# Nanobody variants against a bacterial molybdopterin synthase sulfur carrier subunit

Target, the molybdopterin synthase sulfur carrier subunit: MVTIHLFGMTKMLAGNQGTLSLSLHDGKRVKDLVSVIDAAYPKIGELLQKKKVLVSVNQEIAHEDLEVKDGDEIALLPPFAGGSEGC

Starting nanobody, numbered sequentially rather than by an antibody scheme: EVQLVESGGGLVQPGGSLTLSCAASGFAFSLYVMAWYRQAPGKKRELVAAIDFAGYKKYMDSVKGRFTISRDNAKNSVYLQMNSLRAEDTAVYYCAYLAPITHEPSSWGQGTLVTVSS

Co-folded model of the target and the binder:
Amino acid sequence: MVTIHLFGMTKMLAGNQGTLSLSLHDGKRVKDLVSVIDAAYPKIGELLQKKKVLVSVNQEIAHEDLEVKDGDEIALLPPFAGGSEGC
Amino acid sequence: EVQLVESGGGLVQPGGSLTLSCAASGFAFSLYVMAWYRQAPGKKRELVAAIDFAGYKKYMDSVKGRFTISRDNAKNSVYLQMNSLRAEDTAVYYCAYLAPITHEPSSWGQGTLVTVSS
Repeated sequence: MVTIHLFGMTKMLAGNQGTLSLSLHDGKRVKDLVSVIDAAYPKIGELLQKKKVLVSVNQEIAHEDLEVKDGDEIALLPPFAGGSEGC
Repeated sequence: EVQLVESGGGLVQPGGSLTLSCAASGFAFSLYVMAWYRQAPGKKRELVAAIDFAGYKKYMDSVKGRFTISRDNAKNSVYLQMNSLRAEDTAVYYCAYLAPITHEPSSWGQGTLVTVSS
């Protein structure tokens, strides 16, 4: 079970939820997480696959092969136009 | 190790122009928000401009229309084109990359001095 923090448009596309709790059935890499998100939230999944939204793990931008662990801080990062206000 | 190296500062007359450059290394440059800050003597360091991974830009109000931030991901570089410079723009300008969620500066360069004087 991993918890994913949502901001801006990703929060809106998840029905204004600030977090998602997801189970990873196969594989624990960022790309496996993206696949689970894509199945549950296809619009968010599309943005992630097109690199219009990025994944961070423990305050660093993660590439798809990075392995995630229980307790990792995971977030979806939209661009400024996608709701990153207040810089 | 992260390195941010600013250049392009100098002495310029009011109404003049300068282009600042920042060469970056030691992190995945193309994925991070990059920013220019400035600090005038006796003042707090303030955000001037930021550019995100998708190329969207934000500016402080007093520089909108005069300054343009840009990035070149192939060269791991970020730029600040400064036009119509005023005495109030005199400051040390710093390049930074920002933390993904908080957008707080994660690291700073050494700064480059811009002096706008008659």

All structures and binding outcomes described here were computed, not measured.

Candidate 1. Lys57Arg changed a binder CDR2 residue that only grazed target Phe80. The predicted interaction was essentially undisturbed by the substitution, and the starting design remained the incumbent. Arginine made the same marginal contact, so the choice of basic side chain probably mattered little here.

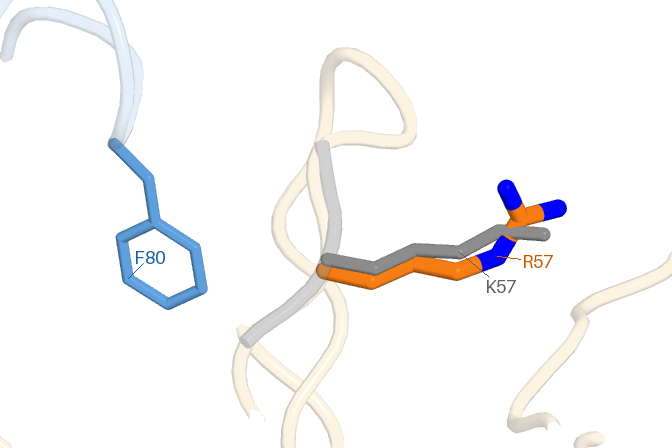
Lys57Arg beside target Phe80, with the old side chain gray, the new one orange and the target blue. The close-ups each come from a single predicted structure, whose polar contacts are dashed; the text counts only contacts that most of the models share.

Candidate 2. Asp52Tyr replaced a CDR2 aspartate that lay against target Pro79 and Phe80 and hydrogen-bonded to the Phe80 backbone. In this variant, predicted recognition was far poorer, and Asp52 stayed. No reliable pose emerged, but tyrosine presumably both lost the hydrogen bond and crowded the target loop.

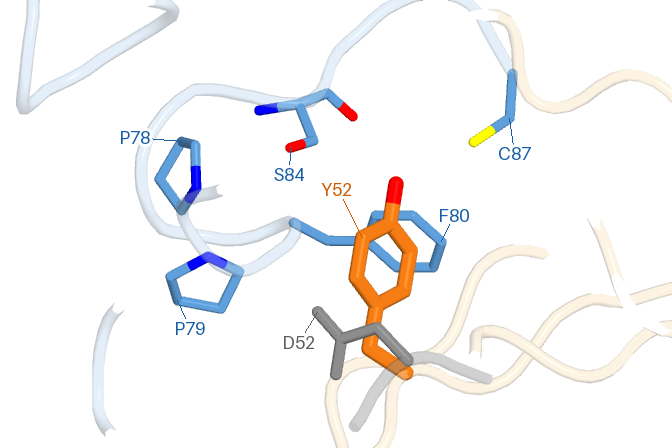
Asp52Tyr superimposed on the incumbent's pose, with target Pro78, Pro79 and Phe80.

Candidate 3. Tyr32Trp altered a CDR1 residue that rested on target Ile61 and hydrogen-bonded to its backbone. Following the substitution, the modelled complex showed impaired binding, so tyrosine was retained. The variant could not be placed with confidence; the larger indole may have been unable to reproduce tyrosine's hydrogen-bond geometry.

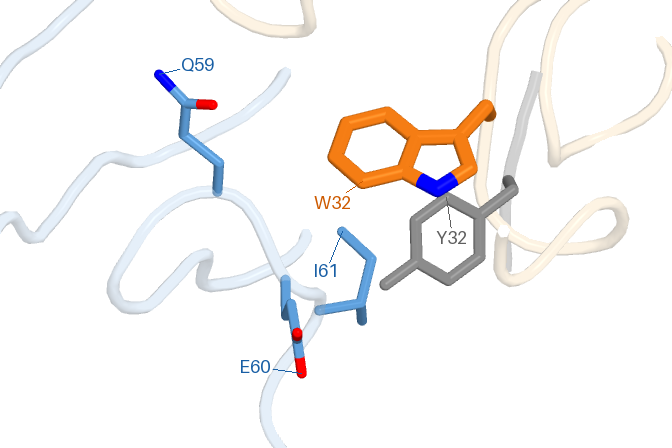
Tyr32Trp with target Gln59, Glu60 and Ile61.

Candidate 4. Ile101Val shortened a CDR3 side chain that touched target Phe7 and Ala75. With valine, the complex was expected to be more stable, and this candidate became the incumbent. Val101 kept Phe7 but gave up Ala75. A lost contact does not explain a gain, though the smaller branched side chain may have fitted more easily.

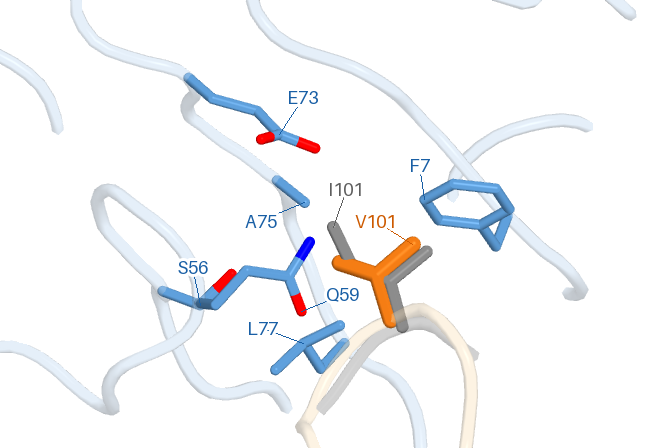
Ile101Val with target Phe7, Ala75 and Leu77.

Candidate 5. Lys58Arg exchanged a CDR2 lysine that leaned on target Phe80. The predicted interaction kept roughly the incumbent's strength, and the substitution was not carried forward. Arginine preserved the packing and added a hydrogen bond to the Phe80 backbone without evident benefit, suggesting that either long, basic side chain would serve.

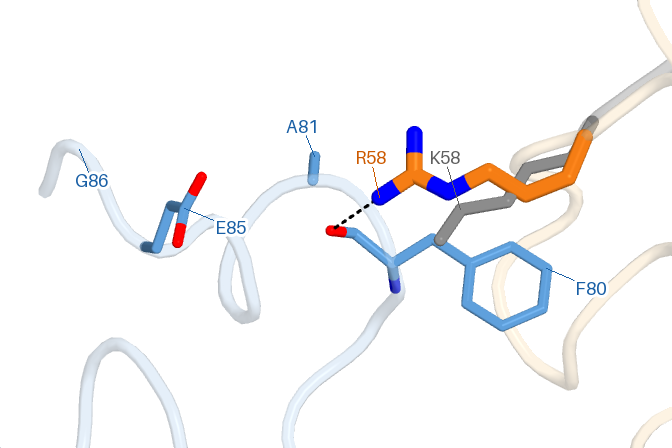
Lys58Arg with target Phe80, Ala81, Glu85 and Gly86.

Candidate 6. Ala54Tyr enlarged a CDR2 residue that just brushed target Pro79. Its predicted affinity came out far behind the incumbent's, and alanine stayed. The model gave no dependable pose, but there was probably too little room for a ring beside the target's proline loop.

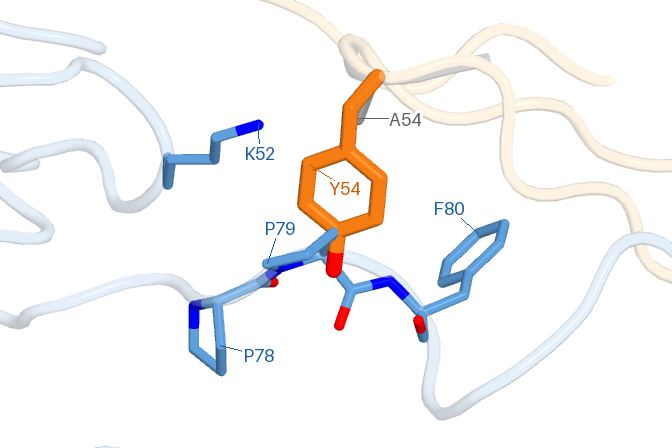
Ala54Tyr superimposed on the incumbent's pose, with target Lys52, Pro78 and Pro79.

Candidate 7. Tyr56Asn removed a CDR2 ring that lay against target Pro79 and Phe80. The substitution left the computed interaction about as it was, and the incumbent stood. Asparagine held only the Phe80 contact, which implied that the ring and its contact with Pro79 contributed little net benefit.

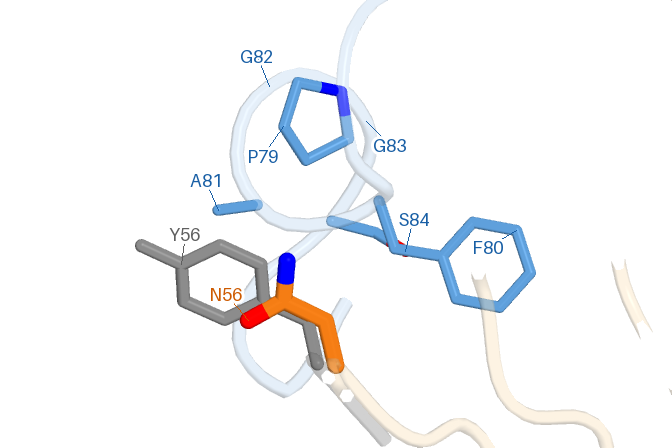
Tyr56Asn with target Pro79 through Ser84.

Candidate 8. Tyr32Val put a short, branched side chain in place of the CDR1 tyrosine bonded to target Ile61. Modelled recognition of the target was much poorer, and the variant was dropped. Its pose was uncertain, but valine has neither the reach nor the hydroxyl that probably secured this contact.

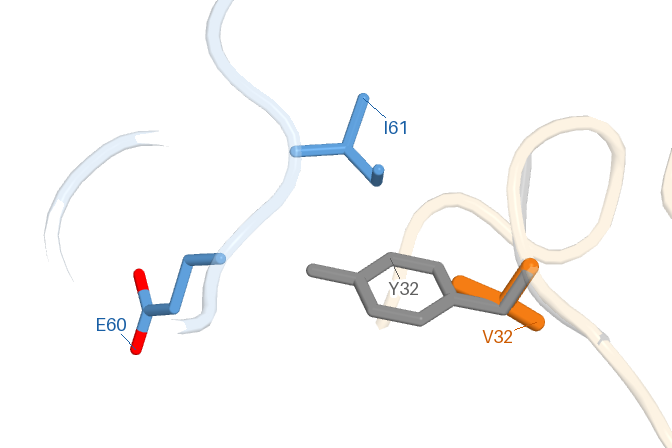
Tyr32Val superimposed on the incumbent's pose, with target Glu60 and Ile61.

Candidate 9. Tyr32Ala cut the same tyrosine, the partner of target Ile61, back to a methyl group. The complex then showed severely impaired predicted binding, again without a trustworthy pose, and Tyr32 stayed. Since tryptophan had cost less than valine or alanine, an aromatic ring seemed to supply part of what was needed, and tyrosine's shape or hydroxyl the rest.

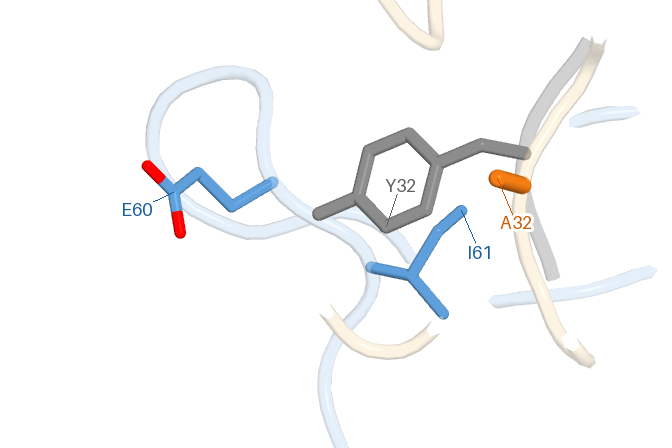
Tyr32Ala with target Glu60 and Ile61.

Candidate 10. His103Tyr changed a CDR3 residue that made only glancing contact with target Phe80 in the incumbent. With tyrosine, the complex was predicted to be more stable, and the substitution was carried forward alongside Val101. Tyr103 lightly touched target Leu77, Glu85 and Gly86. Such faint contacts hardly explain the gain, although the longer ring may have reached the target's C-terminal tail more readily.

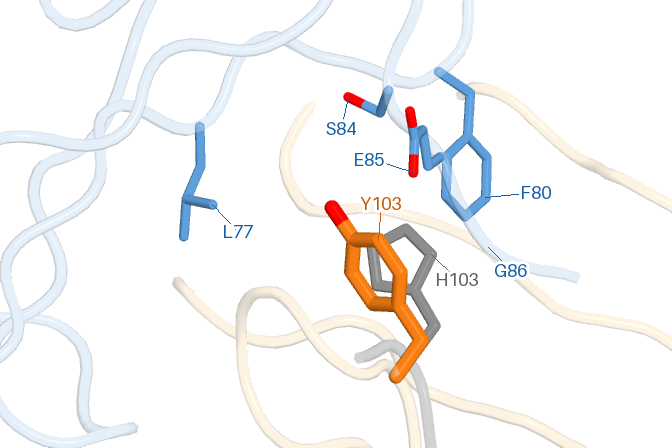
His103Tyr with target Leu77, Phe80, Glu85 and Gly86.

Candidate 11. Leu31Phe replaced a CDR1 leucine seated against target Leu54 and Ile61. The modelled interaction lost strength against the incumbent, so leucine was kept. Phenylalanine touched the same two residues, leaving the loss unexplained by contacts alone; a flat, rigid ring perhaps matched this aliphatic patch less well.

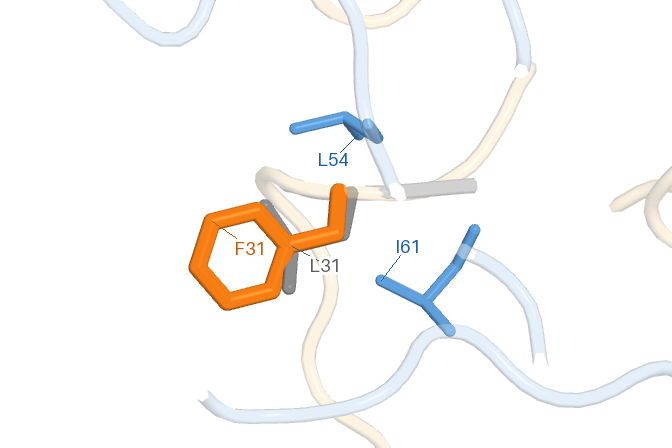
Leu31Phe with target Leu54 and Ile61.

Candidate 12. Lys58Met removed the charge from a CDR2 side chain that now contacted target Phe80 and Cys87. Predicted affinity fell far behind that of the incumbent, which kept its lysine. No pose could be assigned confidently. Because arginine had been tolerated and methionine is similar in size to lysine, the positive charge probably mattered, perhaps by complementing target Glu85 or the terminal carboxylate.

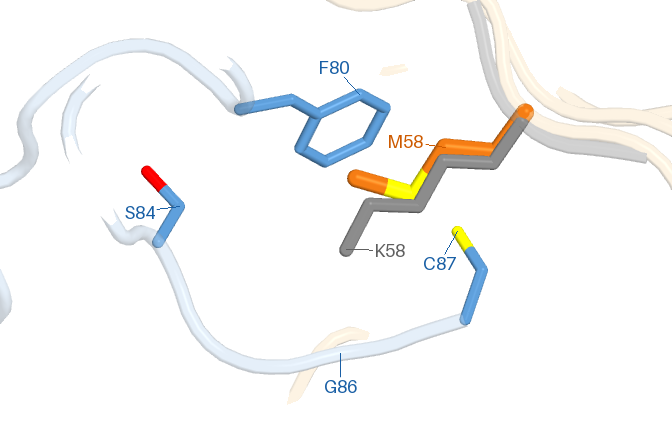
Lys58Met superimposed on the incumbent's pose, with target Phe80, Ser84 and Cys87.

Candidate 13. Tyr56Asp placed a carboxylate where the CDR2 tyrosine now met target Pro79, Phe80 and Ala81. The substitution greatly reinforced the predicted interaction, and it joined Val101 and Tyr103 in the incumbent. Asp56 released Pro79, kept the other two contacts and hydrogen-bonded to the Ala81 backbone. A carboxylate is a good acceptor for a backbone amide, which likely accounted for the gain.

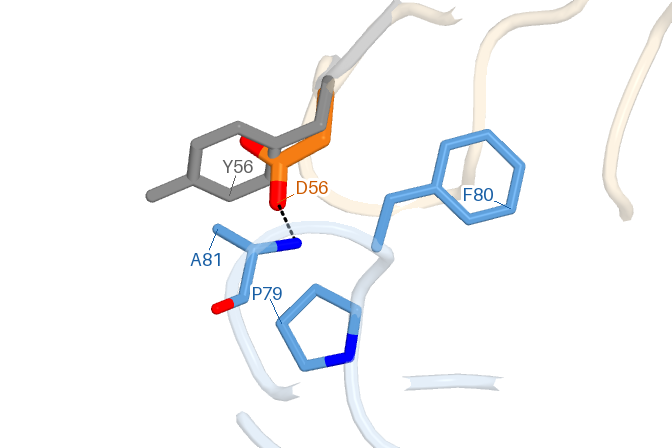
Tyr56Asp with target Pro79, Phe80 and Ala81.

Candidate 14. Asp56Asn swapped that aspartate, which touched target Phe80 and bonded to Ala81, for its neutral amide. Predicted recognition was far poorer, and Asp56 stayed. Asparagine touched only Phe80, as in candidate 7, and binder Tyr103 also lost its packing against target Glu85 and Gly86. With size nearly constant, the comparison pointed to the charged acceptor, which may also have steadied the target's tail.

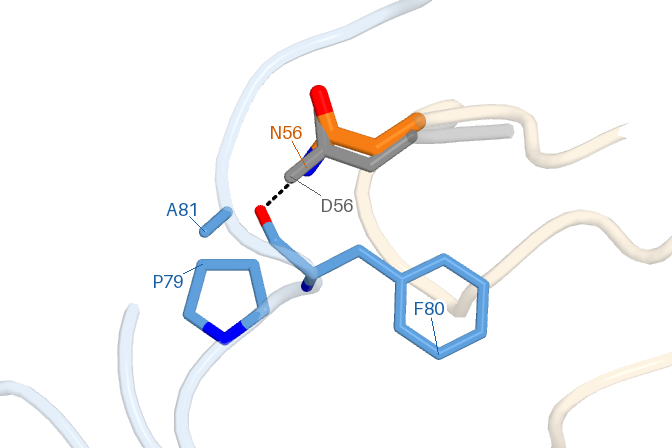
Asp56Asn with target Pro79, Phe80 and Ala81.

Candidate 15. Pro100Ala changed a CDR3 proline nestled against target Ser56, Gln59, Glu60, Ile61 and Leu77. The complex was expected to be about as stable as before, and proline was retained. Alanine lost Ser56 and Leu77 but formed a backbone-to-backbone hydrogen bond with Gln59. Replacing proline frees an amide NH, and the new bond plausibly offset the lost packing.

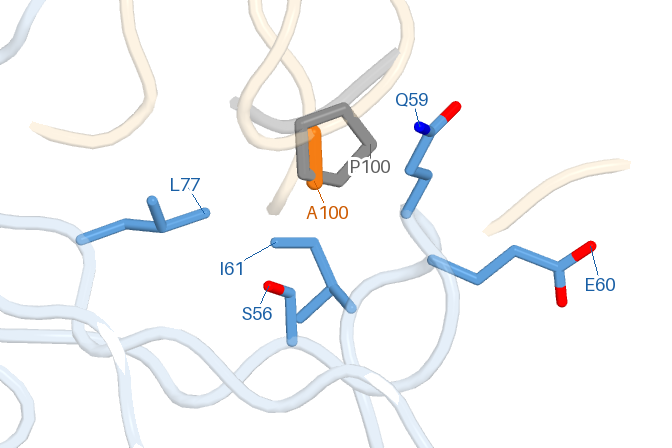
Pro100Ala with target Ser56, Gln59, Glu60, Ile61 and Leu77.

Candidate 16. Ile51Trp enlarged a CDR2 residue that scarcely reached target Phe80. The computed interaction lost a great deal of strength against the incumbent, and isoleucine stayed. There was no reliable pose to inspect, but this position usually faces the nanobody core, where an indole could have displaced the neighbouring Asp52 and Phe53.

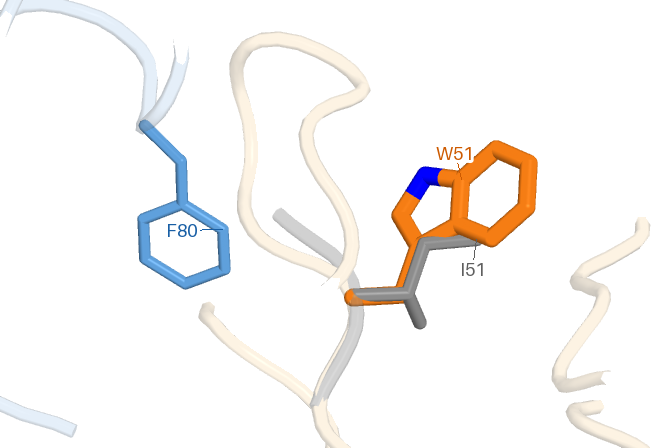
Ile51Trp superimposed on the incumbent's pose, with target Phe80.

The best design of the series was candidate 13, Tyr56Asp/Ile101Val/His103Tyr relative to the start. Its interface was modelled with confidence, and it was predicted to bind far better than the starting nanobody.

Its sequence: EVQLVESGGGLVQPGGSLTLSCAASGFAFSLYVMAWYRQAPGKKRELVAAIDFAGDKKYMDSVKGRFTISRDNAKNSVYLQMNSLRAEDTAVYYCAYLAPVTYEPSSWGQGTLVTVSS

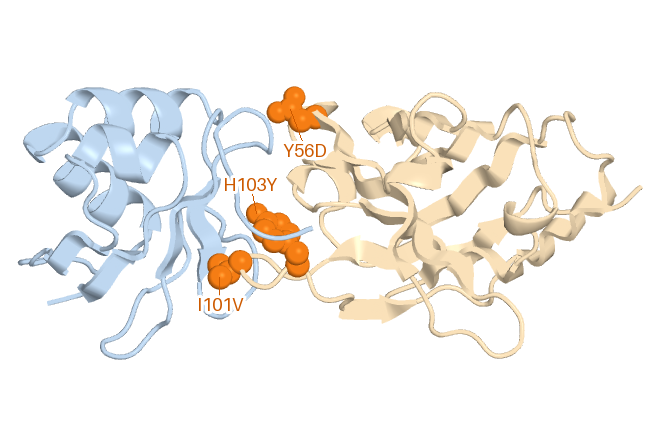
The final complex, with the target pale blue, the binder pale orange and the Tyr56Asp/Ile101Val/His103Tyr side chains as orange spheres.

The predictions favor a binder that surrounds target Phe80 and hydrogen-bonds to the backbone there. On the binder, that means aspartates at 52 and 56 and a long, basic side chain at 58. Binder Val33, Ala50 and Phe53 also lined the Pro78–Phe80 stretch, though they were never varied.

At target Leu54 and Ile61, the models prefer an aliphatic leucine at binder position 31, with a hydrogen-bonding tyrosine at 32. In CDR3 they favor valine at 101 against target Phe7 and tyrosine at 103, which lay along target Ser84 to Cys87 in the final complex. Either proline or alanine is accepted at 100, and lysine or arginine at the peripheral CDR2 position 57.

The binder changes predicted to do harm are bulky aromatics at 31, 51, 52 or 54, any tested replacement of Tyr32, and removal of the charge at 56 or 58.